Designing a minibinder for an acidic face of a lipocalin-like protein

How does a small helical protein hold on to a surface crowded with aspartate and glutamate? Their carboxylates are comfortable in water, and a binder that covers them has to make up for the water it displaces. That is the problem posed by this site on a lipocalin-like domain-containing protein from Cyclobacteriaceae.

The target's sequence is: MKRPTLIYLLGMFLSSCALLEDNNSQVSTEVRNSSELTEILTSATGLSIITFIEDGRDKTSQFSGYIFSFNTDGSVRASLNGIDISGTYRVFRDDGRLELEMDFPLNSPLYELDDDWYFESKTSDTLSFEDSGDRLVFQF

The 68-residue starting binder is: GFEEVKAIADMAIDAVENGNLSDEELYAIKNAVKIHFRKETKKDPELRRYAKRLLKRLVKAILEKMAQ

Predicted structure:
């Protein structure tokens, strides 16, 4: 009579592992190519920066209130208080990693975003990038 | 390598500081250095970090020049 109980516990153990939906989705390789990353960016109706870390310094507040729109023509627009700043972007693969390159005018408040950003992960509401210890996270 | 990346950054900064470049020419130098550094640092994370720091110094020099 003890054998059915052991089998049931093993089945529950395996089912519990398979049923764990946790924050592991935030570290994902589900974005496999540049077309998928571009589609994610251009499908968003607006993105906010919720993390910007440069040389170990949290500079997120410098981007507070900006809403970013990525367009299929390769342009990116950032809007704050009725003022638009236009830049360009490219998505490509470098050294086996997906990258987002953004170009913004150097005489704009967004000049520190003008960089190459390695794609790190996607969650249901965030898109995370990294470059040499610097961090950039967009929120949908 | 490191020596080439440093030499290019030094030449670019010197051109920015001592040249009479337009804003468009300053932007062109920044982009040219950025593109070259991307190629030079491929598959070398330490060199990429070093190159990124030098590119930041170039951008600072450009911003200071534009403010004059």
């Amino acid at each position: 009579m003890k054998r059915p109980t052991l089998i049931y516990l093993l089945g529950m153990f395996l089912s519990s592992c398979a049923l764990l939906e946790d924050n592991n989705s935030q570290v994902s390789t589900e974005v496999r190519n540049s077309s998928e990353l571009t589609e994610i960016l251009t499908s968003a109706t607006g993105l906010s920066i919720i993390t910007f870390i440069e040389d170990g310094r949290d500079k997120t507040s410098q981007f507070s209130g900006y809403i970013f729109s990525f367009n299929t023509d390769g342009s990116v627009r950032a809007s704050l208080n009725g003022i638009d700043i236009s830049g360009t972007y490219r998505v490509f693969r470098d050294d086996g990693r997906l990258e987002l390159e953004m170009d913004f005018p150097l005489n704009s408040p967004l000049y520190e975003l003008d960089d190459d950003w390695y794609f790190e992960s996607k969650t249901s509401d965030t898109l995370s990038f990294e470059d040499s210890g610097d961090r950039l996270v967009f929120q949908f | 390598g490191f020596e080439e990346v440093k030499a290019i950054a030094d030449m670019a900064i010197d051109a920015v500081e001592n040249g009479n470049l337009s804003d468009e020419e300053l932007y062109a130098i920044k982009n040219a250095v950025k593109i070259h550094f991307r190629k030079e640092t491929k598959k070398d994370p330490e060199l990429r970090r070093y190159a990124k720091r030098l590119l930041k110094r170039l951008v600072k020099a450009i911003l200071e020049k534009m403010a004059q």

Every structure and outcome here is computed, with no laboratory measurement behind it. The binder meets the target mainly through its second and third helices. Each design is made from the best one so far, called the parent, and replaces it only if predicted to bind better.

Does the variant with R48->V and K56->Q weaken or strengthen the association with the target? It is predicted to weaken it. In the parent's third helix, R48 forms salt bridges with target D94, E99 and D131 and a hydrogen bond to target Y118, while K56 pairs with target E54 and D55. The variant has no reliable pose. Lost charge pairing is a plausible cause, though the two changes cannot be separated.

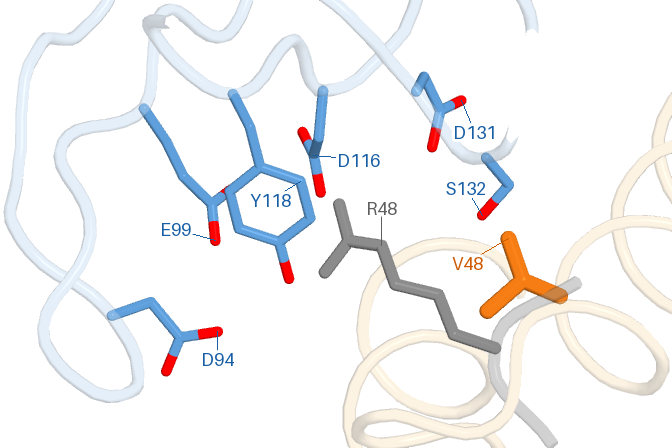
R48->V is shown near target D94, E99, Y118 and D131, with the old side chain gray, the new one orange and target residues blue. Only one of the repeated predictions is pictured each time, with dashes for its possible hydrogen bonds; some don't hold up in repeat predictions, and the text doesn't count them.

How would K30->S with R38->P change the interaction? The prediction is that it would weaken. On the second helix, K30 pairs with target D103 and D114, and R38 with target E101 and D116. Both charges go, proline may also distort the helix, and the binder's placement becomes uncertain.

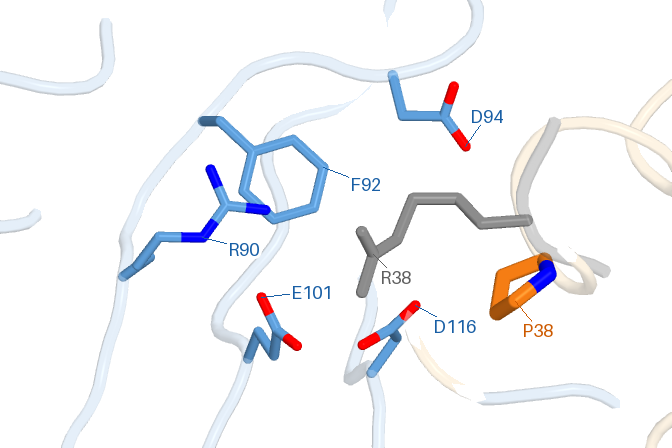
R38->P is overlaid on the parent's pose near target R90, F92, E101 and D116.

Does I29->R hurt or help binding? It helps greatly in the prediction, and this design becomes the parent. Neither side chain at this second-helix position keeps a contact with the target. Elsewhere, binder R38 now rests against target E101 and binder K42 against target D94, but these additions do not readily explain so large a gain.

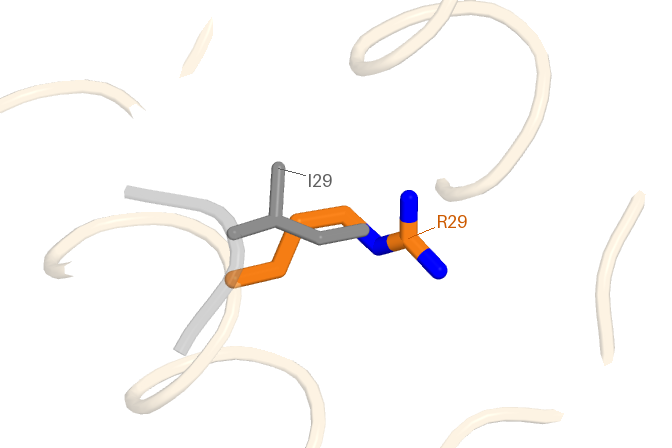
I29->R is shown, with no target residue close enough to draw.

Do K30->H and N31->E raise, lower or preserve binding? They raise predicted binding, and both are carried forward. H30 gives up the lysine's salt bridge to target D114, keeps contact with target L106, and lies against target Y111, donating or accepting a hydrogen bond there. N31 only grazes the target, and E31 makes no lasting contact. The pose also shifts: binder R38 gains salt bridges to target D103 and D114, while binder K34 loses its bridge to target E101. Either change could contribute.

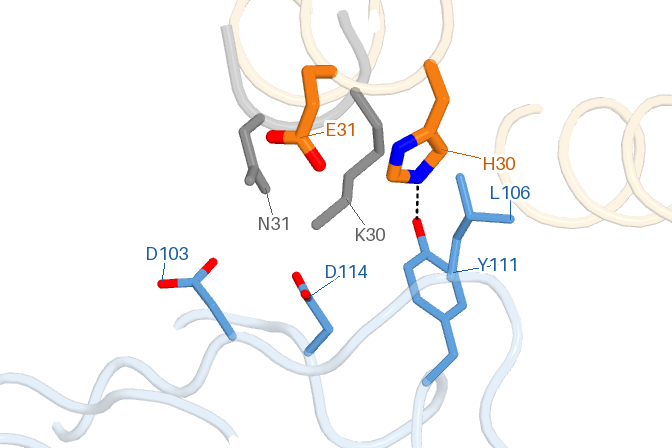
K30->H and N31->E are shown with target D103, L106, Y111 and D114.

What happens to binding with K34->I and R53->N? It is predicted to fall sharply. K34 on the second helix pairs with target D103 and D114, and R53 on the third with target D55. Neither replacement can form a salt bridge, which may be why no dependable pose emerges.

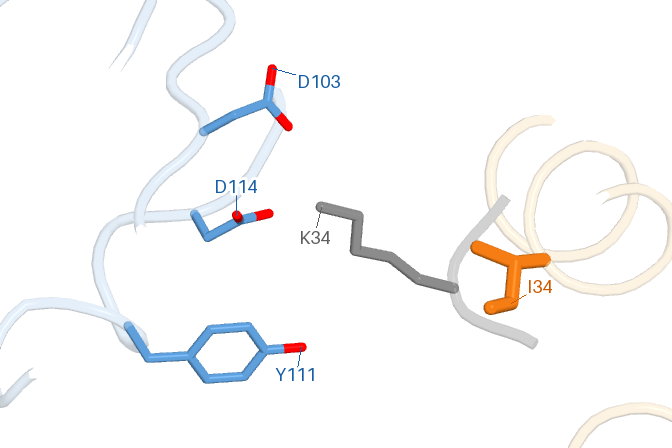
K34->I is overlaid on the parent's pose beside target D103, Y111 and D114.

Would a design with A9->V and Y27->L bind better or worse than the parent? Neither; it is predicted to bind about the same, so the parent stays. Position 9, in the first helix, has no steady contact with the target either way. On the second helix, L27 loses the tyrosine's hydrogen bond to target N107 but still touches target L106, suggesting that this bond is dispensable.

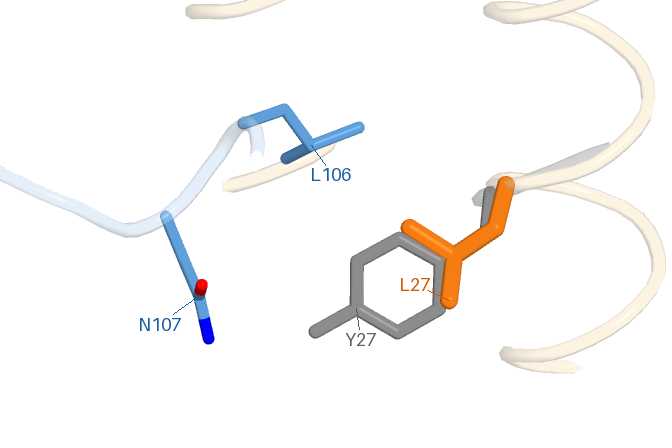
Y27->L is shown with target L106 and N107.

Does R48->Y weaken or strengthen the association? It weakens the modelled association. In the current parent, R48 forms salt bridges with target D115, D116 and D131. Tyrosine hydrogen-bonds to D115 and D131, but a neutral hydroxyl seems a poor substitute for a positive charge amid clustered carboxylates.

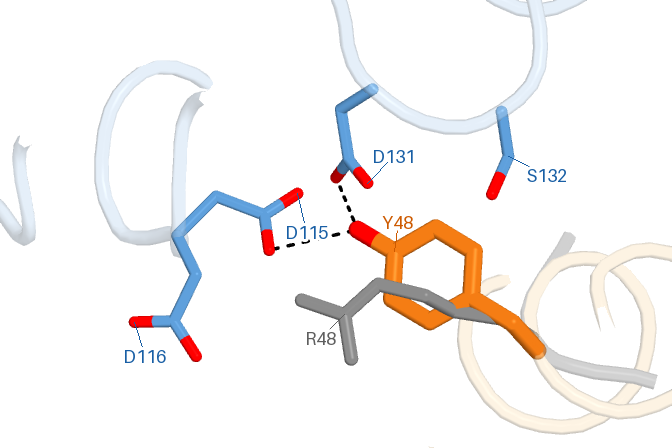
R48->Y is shown among target D115, D116, D131 and S132.

How would H30->M change the interaction? It would be expected to weaken it greatly. Methionine still reaches target L106 but loses both the packing and the hydrogen bond that histidine makes with target Y111. Engaging that tyrosine appears to matter in this pose.

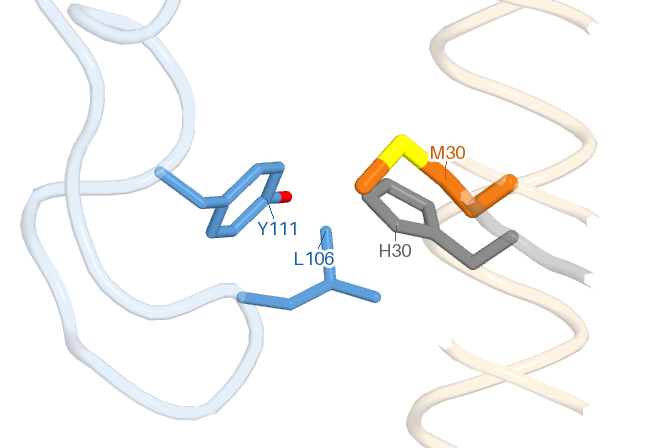
H30->M is shown beside target L106 and Y111.

Do K42->Y and K43->L hurt or help binding? They are predicted to hurt. K42, at the end of the second helix, pairs with target D94, E99 and D116, and K43 in the following loop pairs with target D95. Their uncharged replacements only brush the target, so the lost salt bridges are a likely explanation.

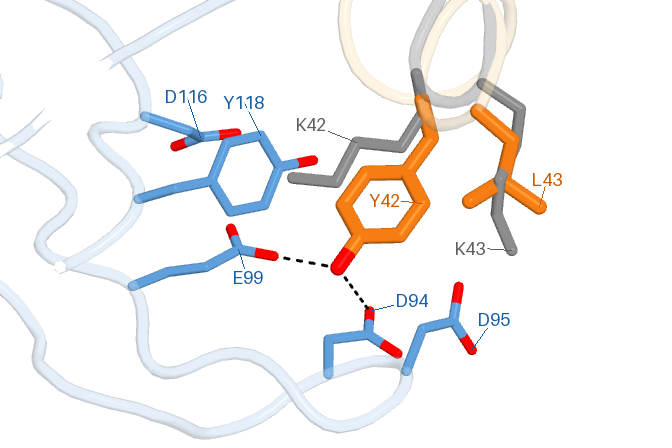
K42->Y and K43->L are shown with target D94, D95, E99, D116 and Y118.

Does K43->F raise, lower or preserve binding? It roughly preserves predicted binding and is not kept. The salt bridge to target D95 gives way to a glancing contact, and binder K42 loses its bridges to target E99 and D116. This tolerance hints that K42->Y is the costlier change in the previous design, although it is not tested alone.

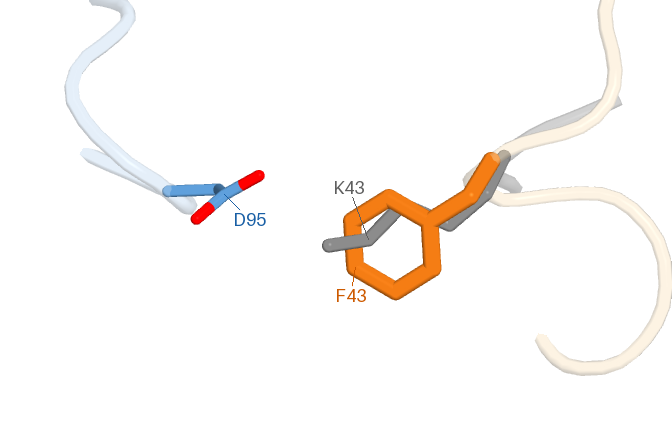
K43->F is shown next to target D95.

What happens to binding with H30->F? The computed binding goes down. Phenylalanine sits against target L106 and Y111, as histidine does, but cannot hydrogen-bond to the tyrosine. Binder E31 also comes near the like-charged target D103, and binder R48 loses its bridge to target D116. Set beside methionine's larger loss, this suggests that ring packing and the hydrogen bond both count.

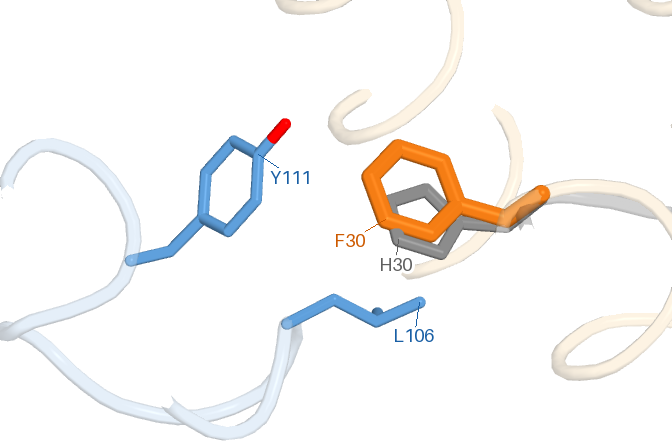
H30->F is shown with target L106 and Y111.

Would a design with R38->Y and R48->Y bind better or worse than the parent? Far worse, by prediction, and it cannot be placed reliably. The parent's R38 pairs with target D103 and D114 and hydrogen-bonds to the backbone of D114, while R48 serves the adjoining aspartates. Since R48->Y alone costs less, replacing R38 appears to add to the damage.

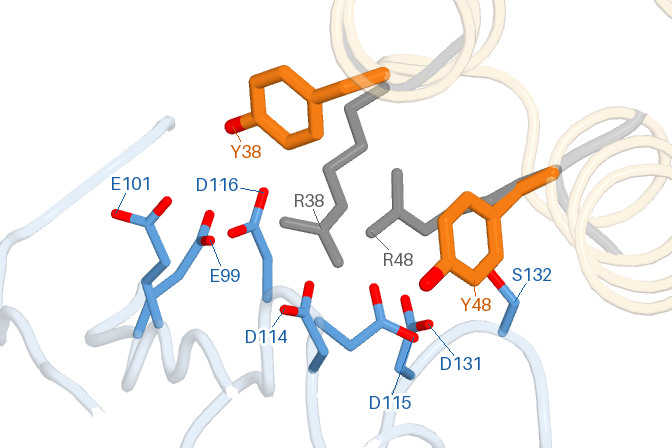
R38->Y and R48->Y are overlaid on the parent's pose near target D114, D115, D116 and D131.

Does combining K34->R with R48->F weaken or strengthen the association? It greatly weakens the predicted association, leaving the pose unresolved. Phenylalanine offers R48's aspartate partners neither charge nor a hydrogen bond. Arginine retains the charge that K34 presents to target D103 and D114, but its shape differs, so it cannot be assumed harmless.

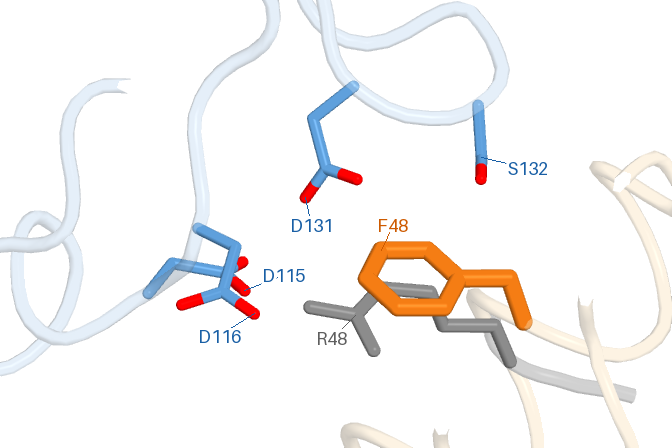
R48->F is shown with target D115, D116, D131 and S132.

How would R49->Y with R53->L change the interaction? They would weaken it, as modelled. On the third helix, Y49 trades the arginine's hydrogen bond to the backbone of target S132 for one to target D55. L53 scarcely reaches D55, with which R53 forms a salt bridge. Binder K56 gains a bridge to D55 but loses one to target E112, and the rearrangement apparently fails to compensate.

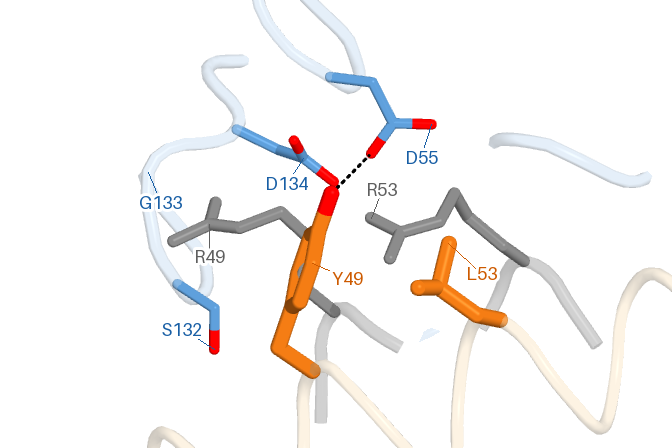
R49->Y and R53->L are shown with target D55, S132, G133 and D134.

Does R48->W hurt or help binding? It hurts predicted binding. Tryptophan makes a hydrogen bond to target D131 in place of the arginine's salt bridges with target D115, D116 and D131. As with tyrosine, a large hydrogen-bonding ring seems unable to stand in for the charge.

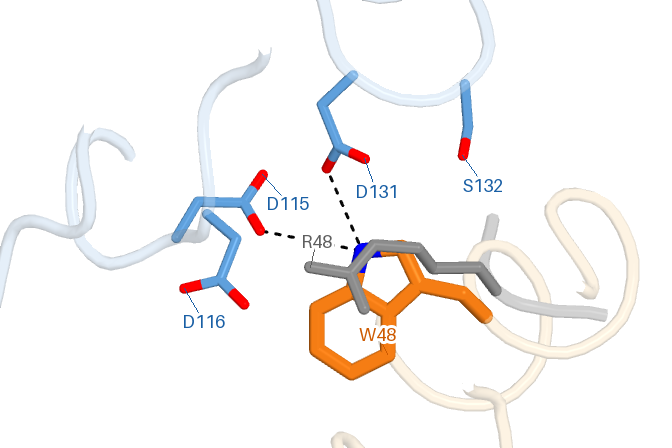
R48->W is shown among target D115, D116, D131 and S132.

Do Y27->W and K52->L raise, lower or preserve binding? They are predicted to lower it steeply, and no trustworthy pose remains. In the parent, Y27 meets target L106 and N107, while K52 on the third helix bridges target D115, D131 and D134. Leucine could leave those carboxylates without a partner, though the bulkier tryptophan may contribute too.

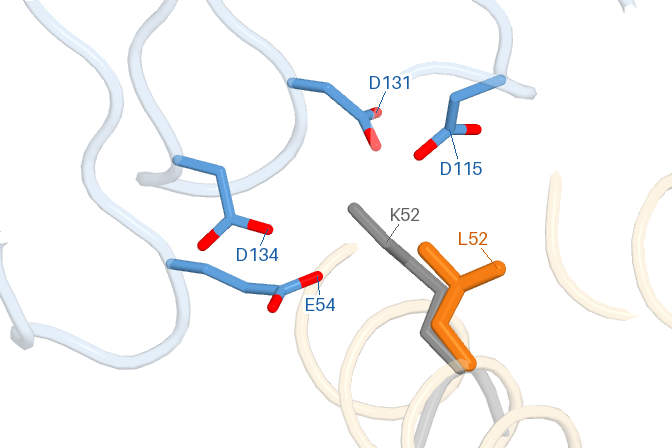
K52->L is overlaid on the parent's pose near target E54, D115, D131 and D134.

What happens to binding with K52->W? It drops steeply in the prediction, again without a settled pose. Replacing this lysine is enough by itself, probably because its salt bridges to target D115, D131 and D134 anchor the helix, and perhaps also because tryptophan crowds the site.

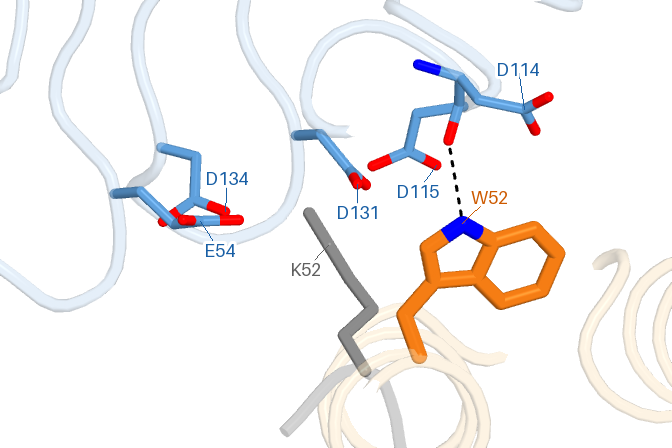
K52->W is shown with target E54, D114, D115, D131 and D134.

Would a design with E17->R and F37->L bind better or worse than the parent? Better, by prediction, and both changes are kept. Neither position 17 in the first helix nor position 37 in the second holds a target contact, before or after, and binder R38 loses its bridge to target D103. The contacts do not explain the gain. A more positive binder may suit an acidic target, but neither change is tested alone.

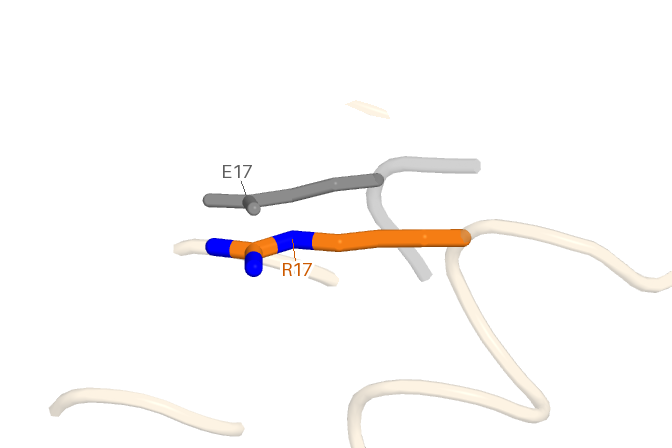
E17->R is shown, with no target residue near enough to draw.

This last design is the best overall and is predicted to bind far better than the start, with a confidently modelled interface. It carries E17->R, I29->R, K30->H, N31->E and F37->L.

Its sequence is: GFEEVKAIADMAIDAVRNGNLSDEELYARHEAVKIHLRKETKKDPELRRYAKRLLKRLVKAILEKMAQ

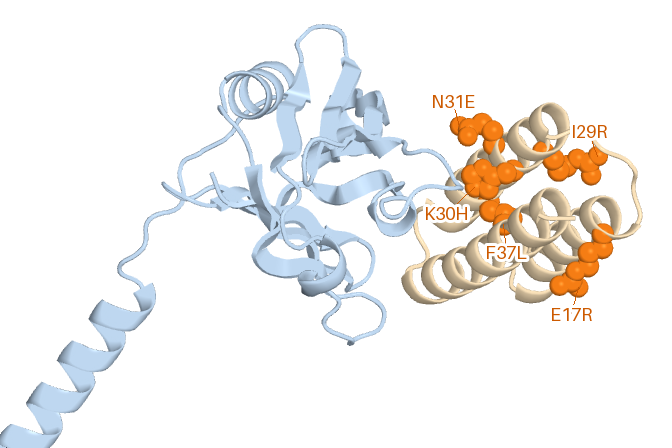
The whole final complex is shown with the target pale blue, the binder pale orange and the side chains that differ from the start as orange spheres.

The predictions favor a binder that lays lysines and arginines from two helices across the target's carboxylates. The clearest cases are binder R48, facing target D115, D116 and D131, and binder K52, facing target D115, D131 and D134. Paired changes also support positive side chains at binder positions 34 and 38 near target D114, at 42 near target D94 and E99, and at 53 and 56 near target D55 and E54. At the target's L106 and Y111 patch, the predictions favor a ring that can also hydrogen-bond, as binder H30 does, with nonpolar packing from binder Y27, V59 and L63 around it.

Binder position 27 appears to tolerate leucine and position 43 phenylalanine, and positions without direct contacts deserve attention, as R29 shows. The changes to avoid, by these predictions, are those that put aliphatic or aromatic side chains in place of the central positive charges, or that give up the hydrogen bond from binder H30 to target Y111.